Researcher: The target is a DUF4286 family protein from Gammaproteobacteria: MVVMSNPVEGREAEYNDWYQNVHLAEVVALPGFRSAQRFRLARSLTERETWPYAAIYEIETEDIDAVLQQLRDAAGSGGLTMSESLATSRAYATIYEEHGSAVTK

The starting nanobody, numbered sequentially along its chain, is: QVQLVESGGGLVQAGGSLRLACIASGRTFSIFGMAWFRQAPGKEREFVAAIRYGDGGTYYGESVKGRFTISRDNAKNTVYLQMNRLKPEDTAVYFCAASALPLLYPSDPKEYNFWGQGTQVTVSS

Here is the predicted structure of the unmutated complex.
Amino acid sequence: MVVMSNPVEGREAEYNDWYQNVHLAEVVALPGFRSAQRFRLARSLTERETWPYAAIYEIETEDIDAVLQQLRDAAGSGGLTMSESLATSRAYATIYEEHGSAVTK
Amino acid sequence: QVQLVESGGGLVQAGGSLRLACIASGRTFSIFGMAWFRQAPGKEREFVAAIRYGDGGTYYGESVKGRFTISRDNAKNTVYLQMNRLKPEDTAVYFCAASALPLLYPSDPKEYNFWGQGTQVTVSS
Repeated sequence: MVVMSNPVEGREAEYNDWYQNVHLAEVVALPGFRSAQRFRLARSLTERETWPYAAIYEIETEDIDAVLQQLRDAAGSGGLTMSESLATSRAYATIYEEHGSAVTK
Repeated sequence: QVQLVESGGGLVQAGGSLRLACIASGRTFSIFGMAWFRQAPGKEREFVAAIRYGDGGTYYGESVKGRFTISRDNAKNTVYLQMNRLKPEDTAVYFCAASALPLLYPSDPKEYNFWGQGTQVTVSS
């Protein structure tokens, strides 16, 4: 799962602390999630709109719809501790599945 | 928790207009999008309109496209549905809904975590 998001203006430190120290662990604790890592924008190779932060979650499942439902239920029930420092007006989340083998050096 | 309260429903003659409002309270900072659905007696819930907070994108059911407009007031945690050229077929209970995740399929009611109680709209011929 790839998530792109913005802090609320003036609340970047709060957003980064919450995301790293609270949010990642709560999502990874959900069934089907295996790991997560946060990334900060270093460079853009295009002139398209960009996001200052990304998070990549690894999911292992035989039923992606069940994982989505668990995520939805946690988000709606207060099972995820959300922060006012996250700008919901500029957030992007997409799930990809593997397509072909990984290539390593 | 998020609470949603609809207002602006009522009785209107065919060809008339109504404006619905949905006011969100509680953990409103965790909302990624809002929508309107409607349900007539004996029918399944039908998608009417949605607004995605991330890009401001708006989405409409085919039966209301060009007649209804969804909009958001950022300052008041309020979403509006402007309903123009109303038809008897628009008679239903209109429900406001909100999502705690970014919307993937805005027309799918499973995407929405929070629901209002609904407001009755009746269009007389």

Modeller: Every structure and binding change here is a computed prediction, not an observation.

Researcher: Does predicted binding rise with the nanobody replacements arginine 27 to glutamine, serine 30 to arginine and phenylalanine 114 to tryptophan?

Modeller: Yes, it rises, and this mutant becomes the working design. In CDR1, Arg30 keeps serine's contact with target Met82 and adds a hydrogen bond to the target's Ala75 backbone, while Gln27 gives up a faint touch on Met82. In CDR3, Trp114 lies against target Gly76, as phenylalanine does. Longer reach and a broader ring may help, but the credit is shared.

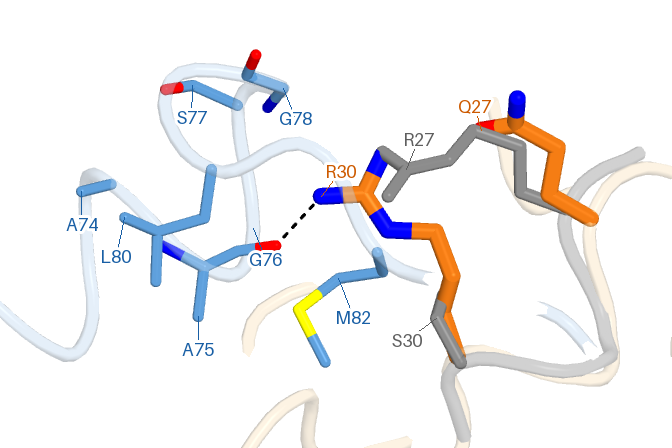
Serine 30 to arginine and arginine 27 to glutamine, with old side chains gray, new ones orange and target residues, including Ala75 and Met82, blue. The close-ups each come from a single predicted structure, whose polar contacts are dashed; a bond that most other predictions lack is treated as absent in the text.

Researcher: In the model, does glutamate 111 to alanine, in CDR3, tighten or loosen the complex?

Modeller: Neither; it is about unchanged, so Glu111 stays. Both residues only graze target Arg72, which suggests the opposite charges contribute little here.

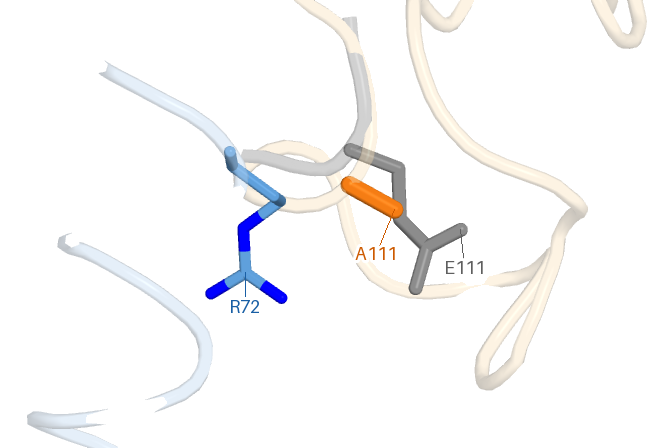
Glutamate 111 to alanine beside target Arg72.

Researcher: True or false: with phenylalanine 32 to asparagine and asparagine 113 to aspartate, predicted binding is weaker than the working design's.

Modeller: True, far weaker, and the mutant cannot be placed reliably. In the working design, Phe32 in CDR1 rests on target loop residues Thr88 and Ala91, while Asn113 in CDR3 meets target Gly76 and hydrogen-bonds to the Arg72 backbone. Asparagine lacks the ring's nonpolar surface, and aspartate lacks an amide to donate a hydrogen bond. Either could be responsible.

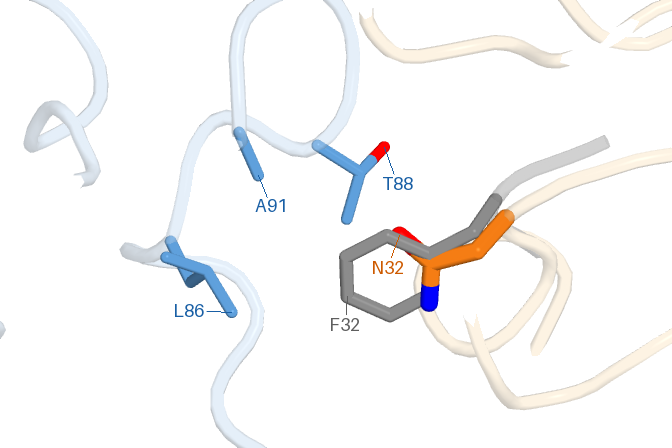
Phenylalanine 32 to asparagine near target Leu86, Thr88 and Ala91.

Researcher: Is binding expected to get worse or better with alanine 100 to methionine?

Modeller: Much worse, most likely. Ala100 in CDR3 sits against Ala75 on the target's helix, and the mutant has no dependable placement. There is probably too little room for a long side chain.

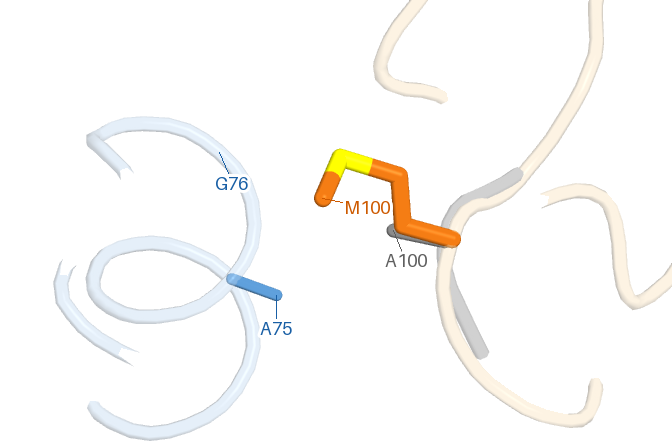
Alanine 100 to methionine by target Ala75 and Gly76.

Researcher: Does computed binding rise after leucine 101 to tyrosine?

Modeller: No, it falls sharply. Leu101 in CDR3 contacts the target helix at Leu71, Arg72 and Ala75, and tyrosine keeps Leu71 and Arg72 but loses Ala75. A bulky, flat ring with a polar tip may fit here less well than a compact aliphatic group.

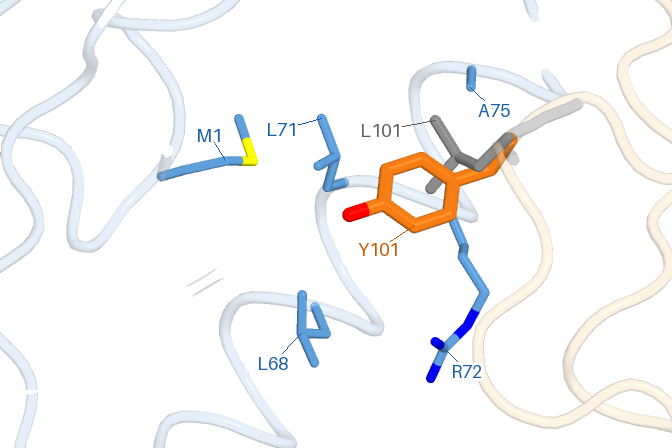
Leucine 101 to tyrosine among target Leu68, Leu71, Arg72 and Ala75.

Researcher: Does phenylalanine 32 to tryptophan tighten or loosen the modelled complex?

Modeller: Neither, to any real extent, so Phe32 stays. Tryptophan holds target Thr88 and Ala91 and also reaches Leu86. Nanobody Glu111 settles against target Arg72 and gains a backbone hydrogen bond to it, but the nanobody loses backbone bonds from Ile31 to target Thr88 and from Lys110 to Arg72. Gains and losses may cancel.

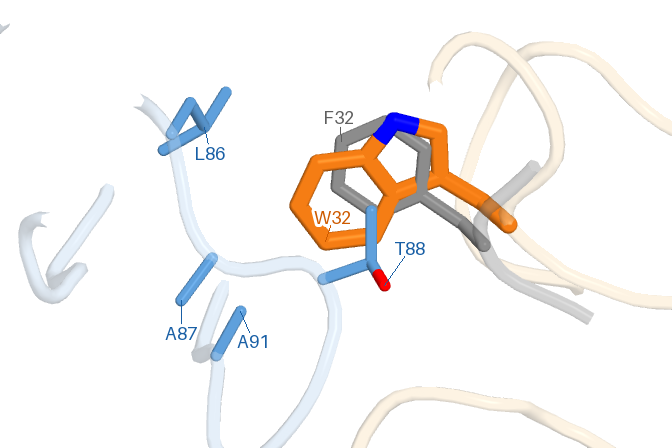
Phenylalanine 32 to tryptophan beside target Leu86, Thr88 and Ala91.

Researcher: True or false: arginine 30 to tyrosine with glutamate 111 to tyrosine lowers predicted affinity.

Modeller: True, by a wide margin, and no trustworthy arrangement emerges. A stiff ring may be unable to follow Arg30 past target Met82 to the Ala75 backbone. Nanobody position 111, near target Arg72, tolerates alanine but might not accept added bulk. The effects cannot be separated.

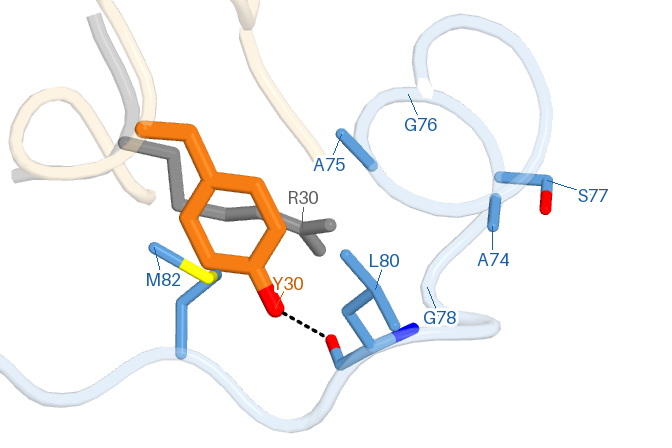
Arginine 30 to tyrosine near target Ala75, Gly78 and Met82.

Researcher: Is predicted binding worse or better with phenylalanine 29 to valine, leucine 101 to histidine and proline 102 to aspartate?

Modeller: Far worse, with the binding position left uncertain. In the working design, Phe29 in CDR1 covers target loop residues Met82, Ser83 and Glu84, Leu101 meets the target helix, and Pro102 brushes target Ala93. Shrinking the ring, adding polarity and freeing CDR3 from proline's constraint could each be costly.

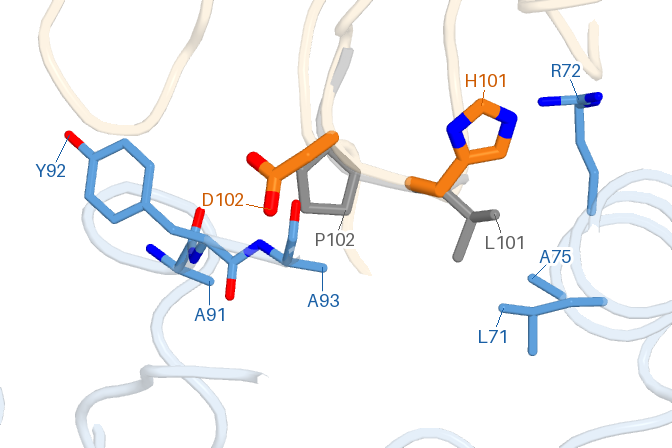
Leucine 101 to histidine and proline 102 to aspartate, laid onto the earlier design's pose near target Leu71, Arg72 and Ala93.

Researcher: Does modelled binding rise with phenylalanine 29 to valine, arginine 30 to tryptophan and tryptophan 114 to leucine?

Modeller: No, it falls steeply. Trp30 spreads across target Trp18, His23, Met82, Leu86 and Thr88, and hydrogen-bonds to the target's Ser83 backbone instead of Ala75. But Val29 makes no lasting contact, Leu114 only skims target Gly76, and nanobody Lys110 and Asn113 lose their hydrogen bonds to target Arg72. One extensive new patch apparently cannot offset losses on both loop and helix.

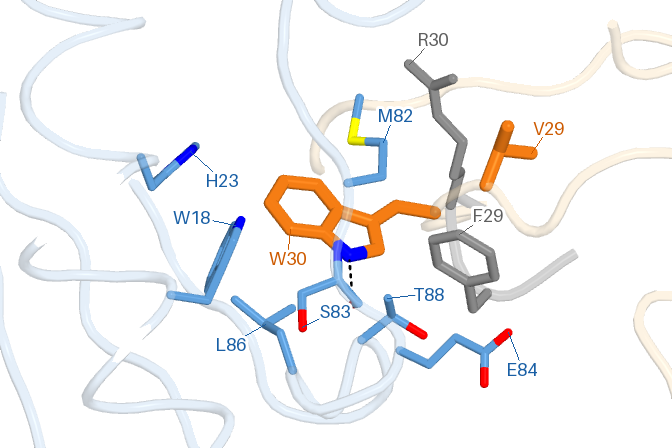
Arginine 30 to tryptophan and phenylalanine 29 to valine, with target Trp18, His23, Met82, Ser83 and Glu84.

Researcher: In the model, do arginine 30 to lysine and leucine 101 to isoleucine tighten or loosen the complex?

Modeller: They tighten it, giving a new working design. Lys30 stays against target Met82 but drops the hydrogen bond to Ala75. Ile101 keeps target Leu71 and Arg72 and also lets go of Ala75. The contacts don't explain the gain, and neither replacement can be credited alone. Losing Ala75 is therefore probably not the whole explanation for Tyr101.

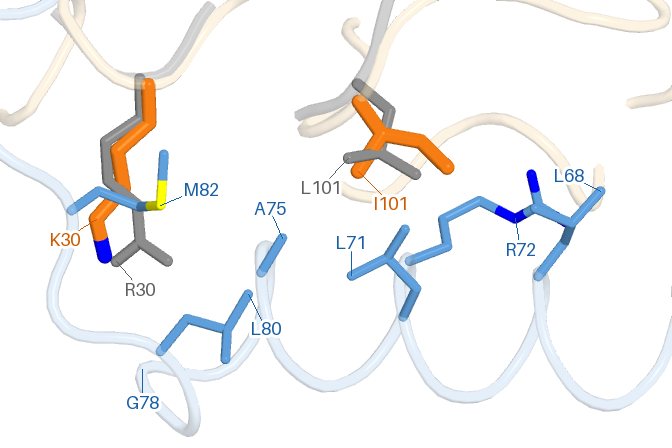
Arginine 30 to lysine and leucine 101 to isoleucine, with target Leu71, Arg72, Ala75 and Met82.

Researcher: True or false: phenylalanine 32 to aspartate, leucine 104 to isoleucine and tyrosine 105 to phenylalanine together weaken predicted binding.

Modeller: True, greatly, and the model cannot settle on a complex. Phe32 in the working design lies on target Met82, Thr88 and Ala91, a largely nonpolar patch where a charge should be unwelcome. CDR3's Leu104 and Tyr105 merely graze target Leu68 and Asp65, respectively. Aspartate is the likeliest cause, though it is not isolated.

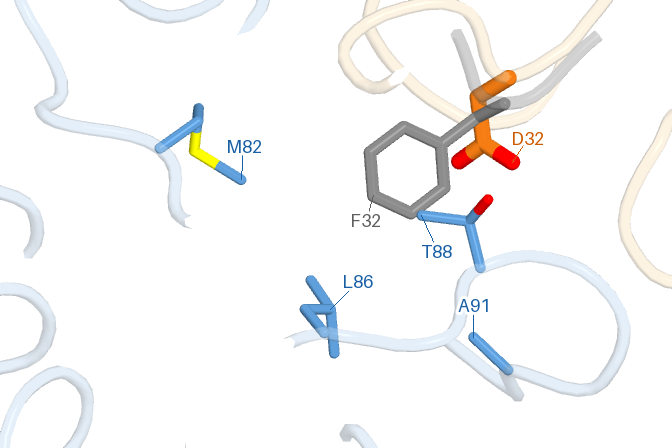
Phenylalanine 32 to aspartate near target Met82, Thr88 and Ala91.

Researcher: Should binding get worse or better with lysine 30 to serine, isoleucine 101 to leucine and tryptophan 114 to phenylalanine?

Modeller: Much worse, by prediction. These restore the starting residues, yet Ser30 still meets target Met82, Phe114 still meets target Gly76, and Leu101 adds target Ala75 to Leu71 and Arg72. The contacts don't account for the drop, but Lys30, Ile101 and Trp114 seem to matter as a group.

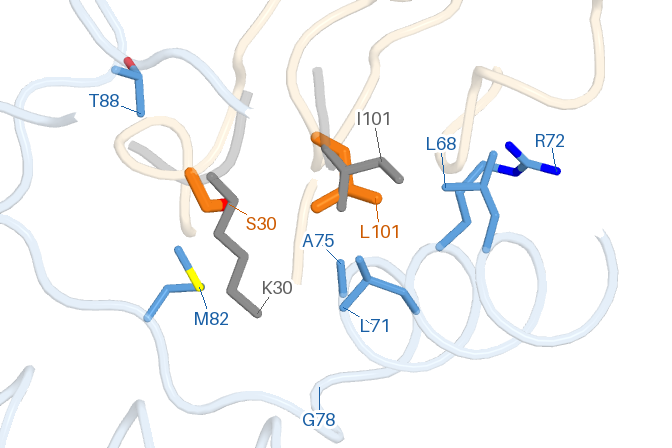
Isoleucine 101 to leucine and lysine 30 to serine, with target Leu71, Arg72, Ala75 and Met82.

Researcher: Does predicted binding rise after phenylalanine 29 to serine?

Modeller: No, it falls a long way. Serine keeps target Glu84 but loses Met82 and Ser83, and a new hydrogen bond from nanobody Lys30 to the target's Ala75 backbone does not compensate. The ring's coverage of this loop appears important.

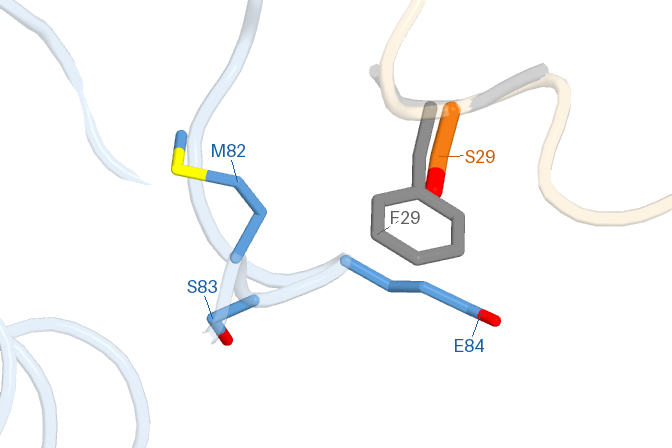
Phenylalanine 29 to serine beside target Met82, Ser83 and Glu84.

Researcher: Does phenylalanine 29 to leucine tighten or loosen the computed complex?

Modeller: It loosens it greatly. Leucine likewise retains only target Glu84, although nanobody Pro102 now rests on target Ala93. Hydrophobicity alone seems insufficient at position 29; the loop probably needs the ring's length and flat face.

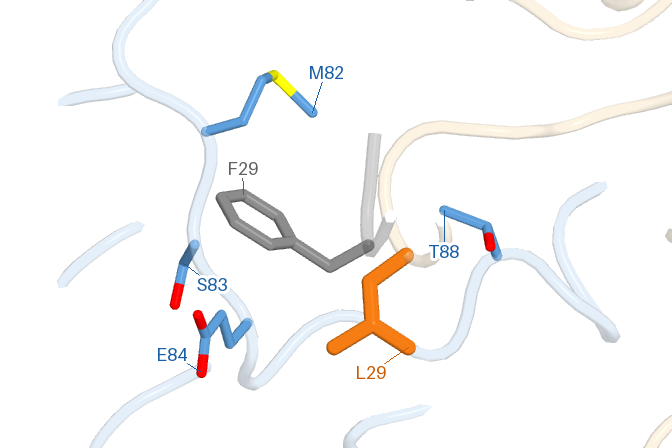
Phenylalanine 29 to leucine with target Met82, Ser83, Glu84 and Thr88.

Researcher: True or false: the mutant with alanine 100 to serine and tyrosine 105 to phenylalanine is predicted to bind less tightly than the working design.

Modeller: True, far less tightly. Ser100 keeps target Ala75 and adds a hydrogen bond to the target's Arg72 backbone, and nanobody Pro102 gains contact with target Ala93. Phe105 loses tyrosine's slight touch on target Asp65. These contacts hardly explain so large a drop. Burying one hydroxyl or removing the other may cost more than the new bond returns.

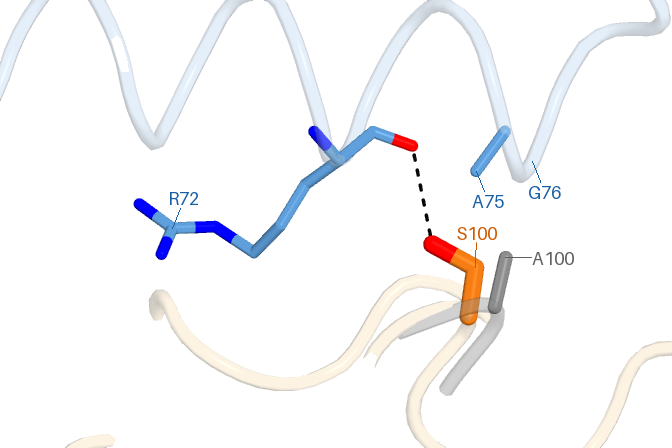
Alanine 100 to serine by target Arg72, Ala75 and Gly76.

Researcher: Is binding expected to be worse or better with phenylalanine 32 to serine, glycine 54 to asparagine and asparagine 113 to histidine?

Modeller: Far worse, most likely, and no reliable placement is found. Serine removes the ring from target Met82, Thr88 and Ala91, and histidine may not reproduce Asn113's hydrogen bond to the target's Arg72 backbone. Gly54, in CDR2, only skirts the target loop from Thr88 to Ala91. No single replacement can be blamed from this mutant.

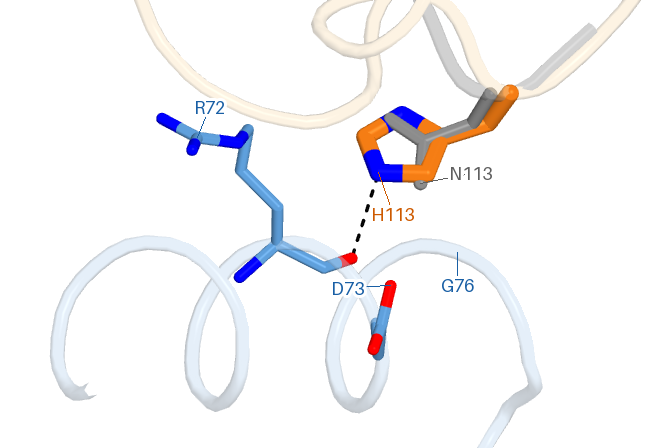
Asparagine 113 to histidine near target Arg72, Asp73 and Gly76.

Researcher: Does computed binding rise after isoleucine 101 to proline?

Modeller: No, it drops heavily, leaving the complex poorly defined. Ile101 leans on target Leu71 and Arg72. Proline has less reach, lacks a backbone NH and restricts the chain, so it may distort CDR3.

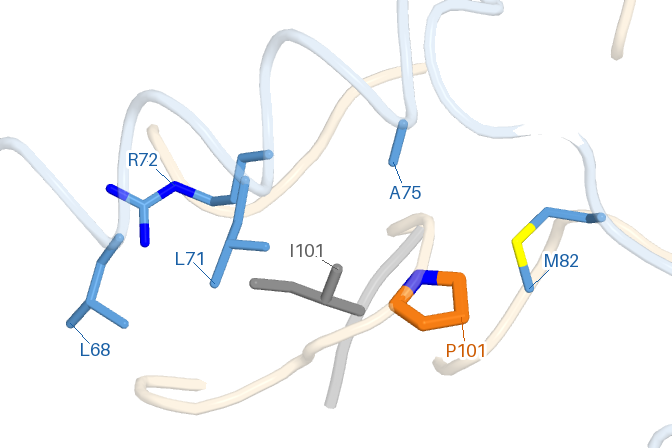
Isoleucine 101 to proline near target Leu71, Arg72 and Ala75.

Researcher: In the model, does glycine 54 to asparagine alone tighten or loosen the complex?

Modeller: It tightens it, and the replacement is carried forward. Where glycine only skirts the loop, Asn54 forms backbone-to-backbone hydrogen bonds with target Thr88 and Arg90, bonds to the target's Ala91 backbone and rests against that residue. This seems to outweigh the lost backbone bond from nanobody Ile31 to Thr88. The earlier drop with Asn54 therefore probably comes from Ser32, His113 or both.

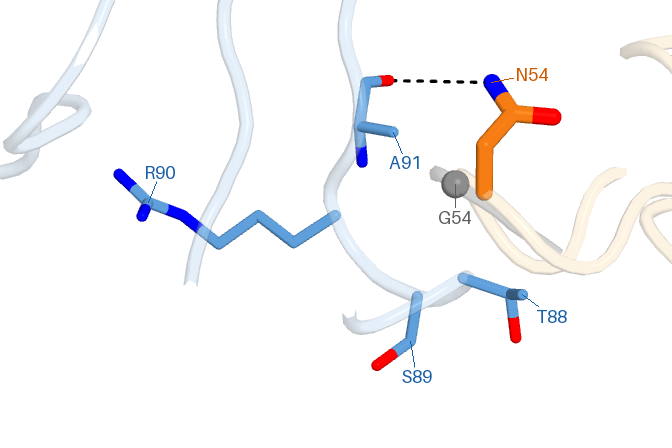
Glycine 54 to asparagine beside target Thr88, Ser89, Arg90 and Ala91.

Researcher: Which design is best overall?

Modeller: That mutant, which carries Gln27, Lys30, Asn54, Ile101 and Trp114. It is predicted to bind far better than the starting nanobody, with a confidently modelled interface.

Its sequence is: QVQLVESGGGLVQAGGSLRLACIASGQTFKIFGMAWFRQAPGKEREFVAAIRYNDGGTYYGESVKGRFTISRDNAKNTVYLQMNRLKPEDTAVYFCAASAIPLLYPSDPKEYNWWGQGTQVTVSS

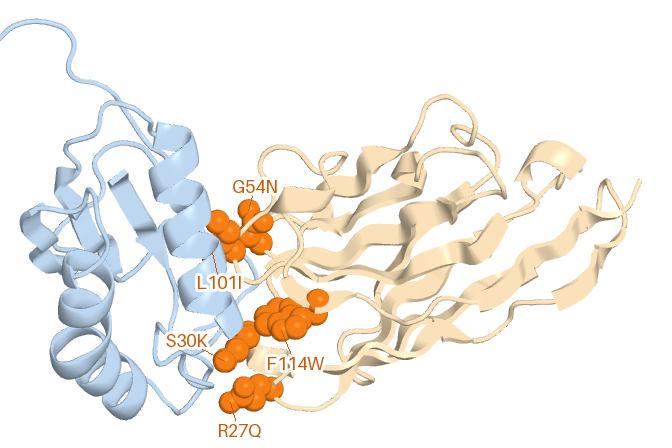
The whole final complex, with the target pale blue, the nanobody pale orange and side chains that differ from the start as orange spheres.

Researcher: What does this target want from a binder?

Modeller: The predictions favor holding its helix and the following loops together. On the loops, they favor phenylalanine at nanobody position 29 across target Met82 to Glu84, an aromatic ring at 32 against target Thr88, and asparagine at 54 bonding to the target backbone between Thr88 and Ala91. On the helix, they favor small, nonpolar Ala100 against target Ala75, and Asn113 bonding to the target's Arg72 backbone, though Asn113 is never replaced alone. Aliphatic Ile101 against target Leu71 and Arg72, broad Trp114 over target Gly76 and long, flexible Lys30 beside target Met82 are favored as a set.

They disfavor smaller side chains at nanobody position 29, methionine at 100, and tyrosine or proline at 101. Small polar residues at 32 and rings at 30 also fare badly, but only in combined mutants. An added hydrogen bond or contact does not by itself improve predicted binding, especially when existing packing is lost.